The target is a type III toxin-antitoxin system toxin of the ToxN/AbiQ family.

Target sequence: MNALRIYRVTDHYIAFLHSRDSRVQFNKQTSRPYVGVVLHVGEFKYFVPMESPKPHHKKIKPGTHILKMDDGRLGLLGFNNMIPVRDDVLITFDIAEEPDADYSALLQKQAYFCNRNKSEIFGKAARTYYDVVNGKNKFLASISCDFKKLEKACKQFDLNR

Starting nanobody, numbered sequentially along the chain: QVQLQESGGGLVQAGGSLRLSCAASGSSATPSIMGWYRQAPGKQRELLASIYRSGYQKYADSVKDRFTISRDNAKNTVYLQINSLKPEDTAVYYCNSYRRRLDGEDEEYWGQGTQVTVSS

Here is the predicted structure of the unmutated complex.
């Protein structure tokens, strides 16, 4: 199984995807971390956004589209908001170079957790994609990115525009 | 709650410089990241520069040799020095504040923007 890494994505690309689908999350001045590659679909590589722990996460029930990392103590992976990302907009990221020491420590724990739980992460990514694209779960589709629409947008994206 | 006010925009000839300011009011909490975006007509908004609470700075490749972000903590103000201006730099420039929280929801605030127009 391939190792999982934490990446960041350029603001330009995220803004472009968001303009096509408002379910694409805001990029927080390029600071929003993504875990990938969690899924390959043809030429597309998928990356899932990570969230820091929040008080309301304790009340969220486990499900196909979410992974609560360390029972929510390390935050969430939101597969319903995963996106296809090209290499030319992917930012390699050394966690040790994160300027906020407390956040760097959280990212290290999150990266470690993800690599100890790869099978579950890959499984949830694949199931989420399948269920959304094939209309197997209308509620899930209503809260998820439109993966096919984003794949089209990914191919259309122009670095220079 | 928190309010961001940009200033320092205007009309400038190509090759000139401007210093944009972003004054924050309404809260004494230090944001995790302050930054500058711009949006030209018909284009997507783009992130230009960020300054972290620690003082660490990041720049978009397109501007890293001409733009400088800085901060004055006493005035609760962030600056963007924009040098060697080109007509392509014409845009509305926006200040953004982002505060990461582990005890609640993250906070994000935008200014209303300041126009920079570069004539040839």
């Amino acid at each position: 199984m391939n190792a999982l890494r934490i990446y960041r994505v350029t603001d330009h690309y995220i803004a472009f995807l968001h303009s096509r689908d408002s379910r694409v999350q805001f990029n927080k001045q390029t600071s929003r971390p993504y875990v990938g590659v969690v899924l390959h679909v043809g030429e597309f590589k998928y990356f899932v956004p990570m969230e820091s722990p929040k008080p309301h996460h304790k009340k969220i029930k486990p499900g196909t589209h979410i992974l609560k990392m360390d029972d929510g103590r390390l935050g969430l992976l939101g597969f319903n908001n995963m996106i296809p990302v090209r290499d030319d907009v992917l930012i390699t990221f050394d966690i040790a170079e994160e300027p906020d020491a407390d956040y760097s420590a959280l990212l290290q724990k999150q990266a470690y957790f993800c690599n100890r739980n790869k099978s579950e992460i890959f499984g949830k990514a694949a199931r989420t994609y399948y269920d959304v694209v094939n209309g197997k779960n209308k509620f899930l589709a209503s809260i998820s990115c439109d993966f096919k629409k984003l794949e089209k947008a990914c191919k259309q994206f122009d670095l220079n525009r | 709650q928190v309010q961001l006010q940009e200033s320092g925009g205007g009309l400038v000839q190509a090759g000139g410089s401007l210093r944009l300011s972003c004054a924050a009011s309404g809260s004494s909490a230090t944001p995790s990241i302050m930054g500058w975006y711009r949006q030209a007509p018909g284009k997507q908004r783009e992130l230009l520069a960020s300054i972290y609470r620690s003082g660490y700075q990041k720049y978009a490749d397109s501007v890293k040799d001409r733009f400088t972000i800085s901060r004055d903590n006493a005035k609760n103000t962030v600056y963007l020095q924009i040098n060697s201006l080109k007509p392509e730099d014409t845009a509305v420039y926006y200040c953004n504040s982002y505060r990461r929280r582990l005890d609640g929801e993250d906070e994000e605030y935008w200014g209303q923007g300041t126009q920079v127009t570069v004539s040839s």

All structures and binding effects described here are predicted by computation, and none has been measured.

Does the R100G/L102A variant bind the target more tightly than the starting design, our first baseline? No, binding is predicted to be weaker. In the binder's CDR3, R100 forms a salt bridge with target D100 and rests against target Y103, while L102 lies against target P53. With both side chains cut back, the model cannot place the binder reliably. Losing the charge and the nonpolar surface is a plausible cause, though their shares cannot be separated.

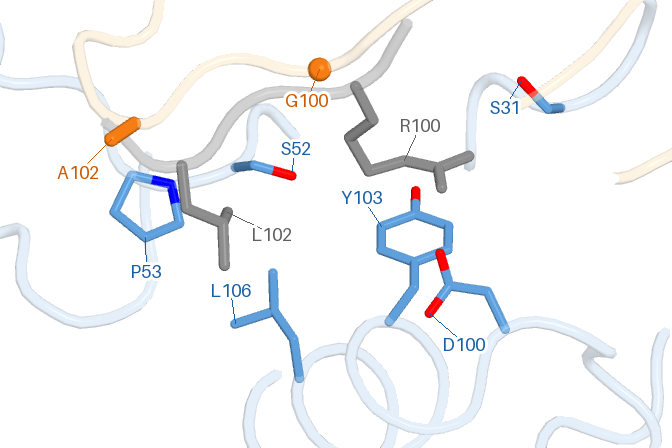
R100G/L102A is laid onto the earlier design's pose near target P53, D100 and Y103, with old side chains gray, new ones orange and target residues blue. Only one of the repeated predictions is pictured each time, with dashes for its possible hydrogen bonds; only those that persist from model to model count as bonds in the text.

After S97R/Y98H, how well does the binder bind? Probably less well than before. In CDR3, S97 only grazes target Q29, whereas Y98 hydrogen-bonds to target K28 and packs against it. The variant has no dependable bound structure. Arginine may be too large or too positive this near a lysine, or histidine may fall short of tyrosine's reach.

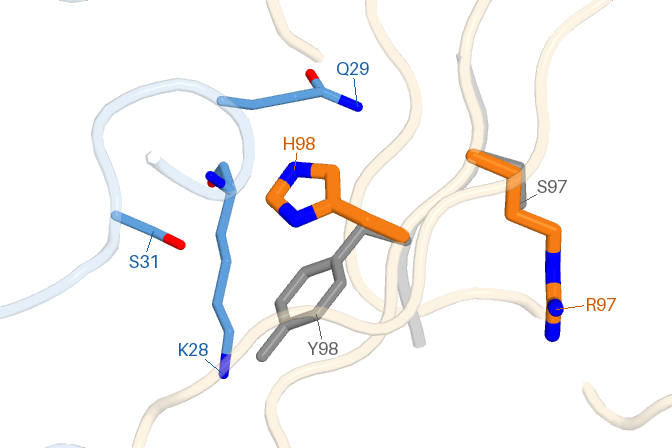
S97R/Y98H is laid onto the earlier design's pose beside target K28, Q29 and S31.

Would we expect I33A/E108D to bind less well than the baseline? No, the prediction is for better binding. In CDR1, A33 still touches target Q29 but lacks the backbone hydrogen bond that I33 makes to it. Position 108 in CDR3 has no consistent target contact with either acid.

The changes spread further. Binder Y52 leaves target P99 and hydrogen-bonds to the backbone of Q29, binder S54 settles against P99, and binder Y98 meets target S31, while framework Y37 loses its contacts with target D11. Shorter side chains may let the binder seat itself differently, but neither edit can take the credit alone. Both are carried into the new baseline.

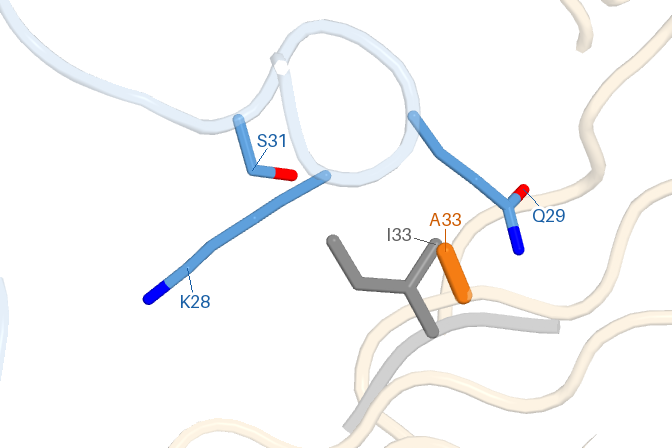
I33A is shown with target K28, Q29 and S31.

How should we rate S32R as a change to binding? Very harmful, most likely. S32 in CDR1 has no steady contact with the target, yet with arginine there the model finds no convincing complex. No lost side-chain contact explains this. Perhaps the long, charged side chain crowds the interface or disturbs the loop beside A33.

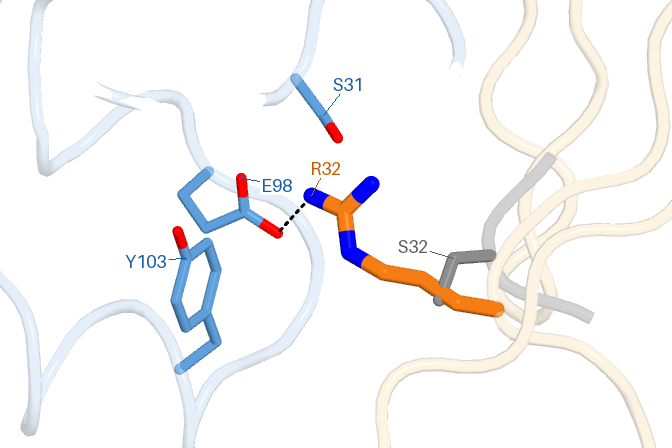
S32R is shown with target S31, E98 and Y103.

If we make G104A, is the result a stronger or a weaker binder? Stronger, by prediction. This CDR3 position makes a backbone hydrogen bond to target K54 both before and after, so the contacts do not explain the gain. Alanine restricts the backbone more than glycine does and may help hold the loop in its bound shape. The edit joins the baseline.

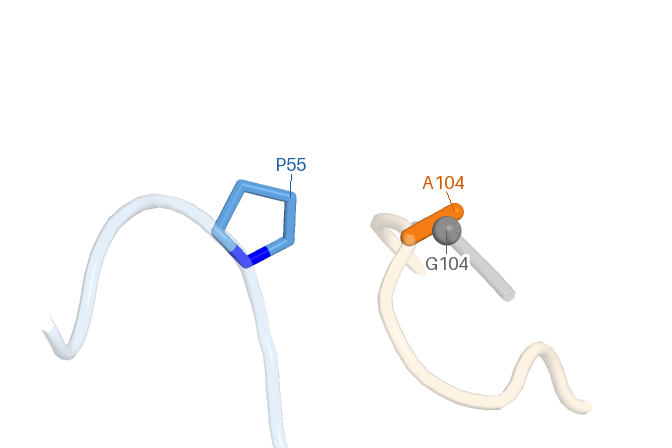
G104A is shown beside target P55.

Is binding preserved in the N96Y variant? No, it is predicted to fall sharply. At the base of CDR3, N96 holds target Q29 with hydrogen bonds from both backbone and side chain. Tyrosine keeps the backbone bond and packs against target F26 and Q29, but the side-chain bond is gone. Binder G35 also loses its backbone bond to Q29, and binder K58 leaves target T30. The added ring contact seems a poor trade for a compact amide that pairs with glutamine.

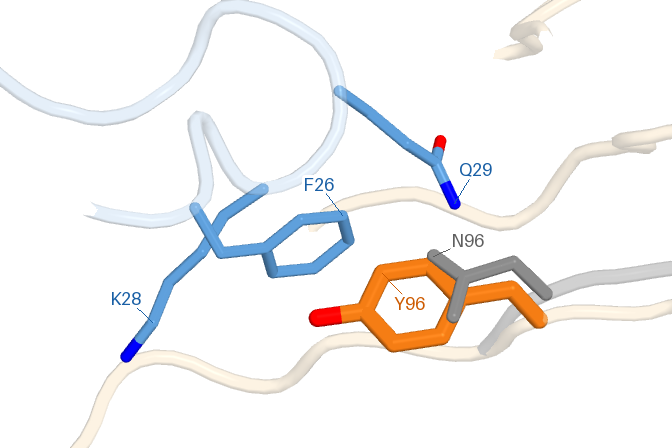
N96Y is shown with target F26, K28 and Q29.

Does G35S/D103L bind the target more tightly than the baseline? No, the computed binding is far weaker. G35 in CDR1 makes a backbone hydrogen bond to target Q29, and D103 in CDR3 pairs backbone to backbone with target P53. Serine and leucine could in principle keep those bonds, yet no reliable pose emerges. There may be no room for a side chain at 35, although this pair of edits cannot settle the matter.

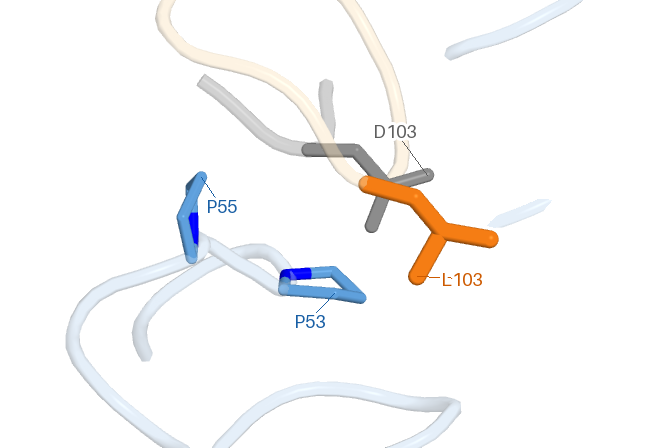
D103L is shown with target P53 and P55.

How well does the binder bind after A104D? Probably less well than before. The backbone hydrogen bond to target K54 survives, so again the contacts leave the result unexplained. Aspartate adds a charge within a CDR3 stretch that already holds D103, E105 and D106, and it gains no salt bridge. Of the three residues tried here, alanine may best combine backbone restraint with a small, neutral side chain.

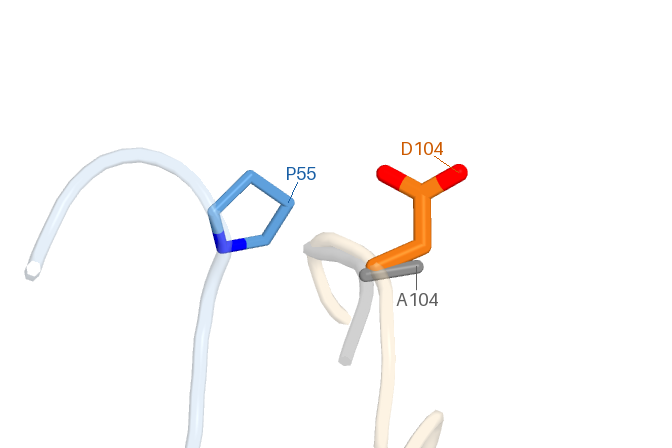
A104D is shown beside target P55.

Would we anticipate weaker binding from G35L/R101W? Yes, much weaker binding is predicted. Binder G35 bonds through its backbone to target Q29, as R101 in CDR3 does to target K54. With both replaced, the model gives no trustworthy complex. A second poor result with a side chain at 35 supports the idea that space there is tight, but the bulky tryptophan could also upset CDR3.

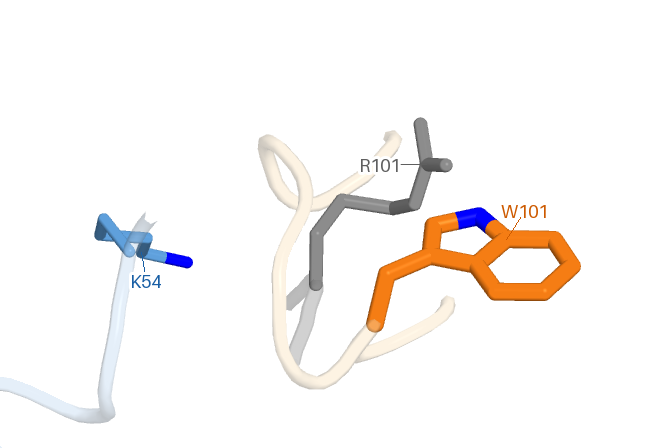
R101W is shown beside target K54.

How does A33T/S50W rate as a modification? Most likely very harmful. Both positions face target Q29: A33 rests against it, and S50 in CDR2 hydrogen-bonds to it. The variant cannot be placed on the target with confidence. Since the larger isoleucine at 33 allows a bound pose in the starting design, the likelier cause is tryptophan, which replaces a small hydroxyl group with a large ring system.

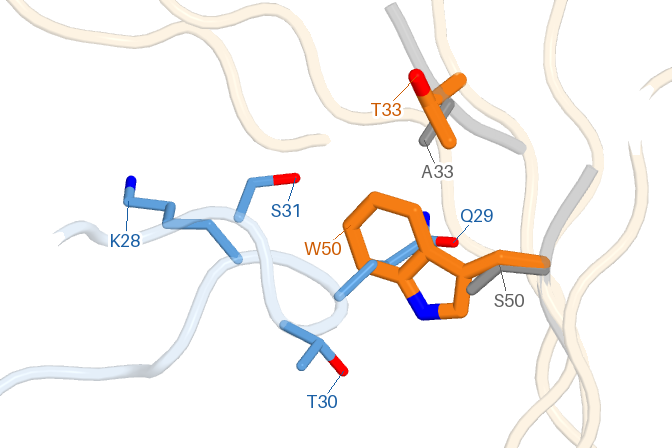
A33T/S50W is laid onto the earlier design's pose near target K28, Q29, T30 and S31.

Would L102I give a stronger or a weaker binder? A stronger one, the model predicts. In the current baseline, binder L102 lies against D102 and Y103 of a target helix. Isoleucine keeps the contact with target D102 and exchanges Y103 for target L106. The two side chains are the same size, so shape probably matters: branching nearer the backbone may suit the nonpolar L106 or steady the loop. I102 is carried forward.

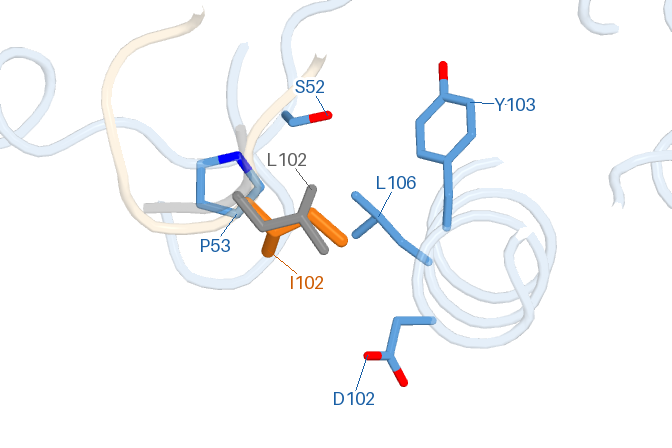
L102I is shown with target D102, Y103 and L106.

Does binding survive in the R100F/D103P variant? It is predicted to be greatly reduced. Binder R100 now forms its salt bridge with target E98 and still lies against target Y103, while binder D103 pairs with the backbone of target P53. The variant yields no credible bound structure. Phenylalanine cannot form a salt bridge, and proline constrains the loop and has no backbone NH to donate, so either edit could be responsible.

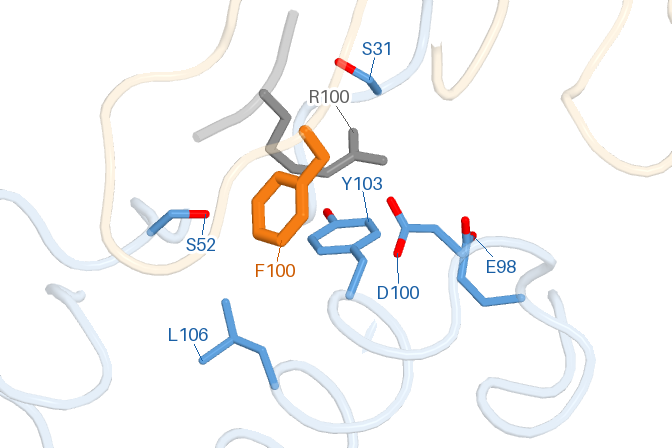
R100F is shown with target E98, D100 and Y103.

Does Y52W bind more tightly than the baseline? No, predicted binding is essentially unchanged. In CDR2, tryptophan gives up tyrosine's hydrogen bond to the backbone of target Q29 and packs against target S31. Binder A33 loses its contact with Q29, and binder Y98 its contact with S31. Binder R100 gains a salt bridge with target D100, and the bridge to target K28 passes from binder D108 to D106. Gains and losses appear to cancel, and the baseline keeps Y52.

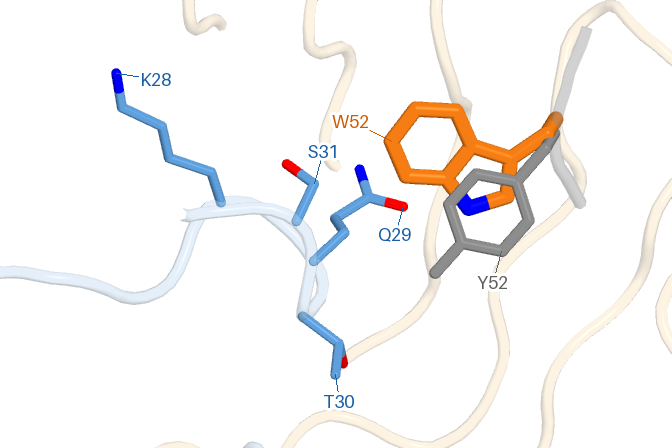
Y52W is shown with target K28, Q29, T30 and S31.

After S50G, how well does the binder bind? Probably far less well. Serine hydrogen-bonds to target Q29, whereas glycine hardly reaches it. The salt bridge to target K28 again moves from binder D108 to D106, but that swap also occurs in Y52W with no net cost. This single edit therefore points to the serine hydroxyl as an important partner for Q29.

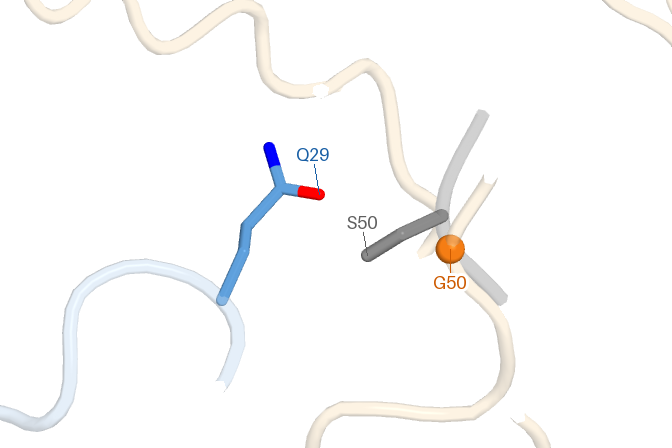
S50G is shown beside target Q29.

Should we expect S50R/R100H to bind less well than the baseline? Yes, far weaker binding is expected. The edits replace the serine that hydrogen-bonds to target Q29 and the arginine that engages target E98 and Y103, and the modelled complex becomes unreliable. Arginine is probably too long for position 50, while the shorter, mostly neutral histidine is a poor partner for a carboxylate. Given S50G, losing the serine could be enough by itself.

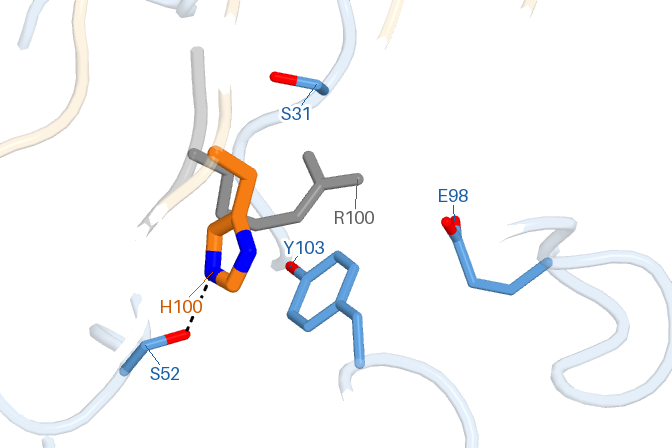
R100H is shown with target S31, E98 and Y103.

How should we rate K58T/D103L? Harmful, most likely. In CDR2, K58 rests against target T30, and the shorter threonine makes no lasting contact. Binder L103 retains the backbone pairing with target P53, and the K28 salt bridge shifts from binder D108 to D106. The lost T30 contact may explain the decline, though leucine could contribute. Because D103L permits a bound pose here, G35S looks the likelier cause of the earlier G35S/D103L result.

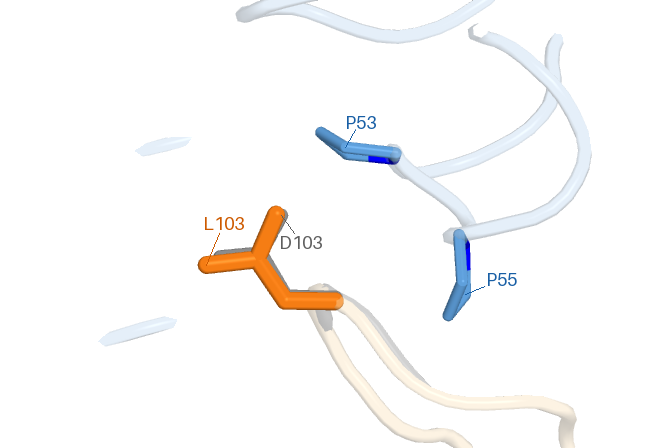
D103L is shown with target P53 and P55.

The best design overall carries I33A/L102I/G104A/E108D. It has a confidently modelled interface and is predicted to bind far better than the starting nanobody.

Final sequence: QVQLQESGGGLVQAGGSLRLSCAASGSSATPSAMGWYRQAPGKQRELLASIYRSGYQKYADSVKDRFTISRDNAKNTVYLQINSLKPEDTAVYYCNSYRRRIDAEDEDYWGQGTQVTVSS

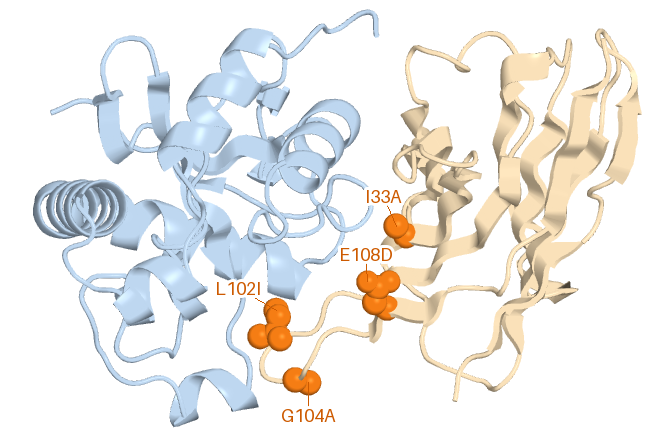
The whole final complex is shown with the target pale blue, the binder pale orange and the side chains that differ from the start as orange spheres.

What, then, does this target want from a binder? Above all, the predictions favor a close, polar fit around target Q29. Binder S50 and N96 supply compact hydrogen-bonding side chains, G35 supplies a backbone bond, and A33, Y37, L47 and Y52 complete the surroundings. Position 52 accepts either tyrosine or tryptophan, and lysine at 58 reaches the neighboring target T30.

Along CDR3, the predictions favor backbone hydrogen bonds from binder positions 101, 103 and 104 to target P53 and K54, with alanine at 104 and isoleucine at 102 against the target helix. Complementary charges accompany these contacts. Binder R100 and R53 pair with target E98 and D100, and binder D106 and D108 with target K54 and K28, although some of these pairings shift between variants.

The predictions argue against arginine at 32, tyrosine at 96, aspartate at 104 and losing the serine at 50. They also favor keeping G35, Y98 and R100, though that evidence comes only from paired edits. Overall, modest changes of size and shape fare best, provided the close fit to target Q29 is maintained.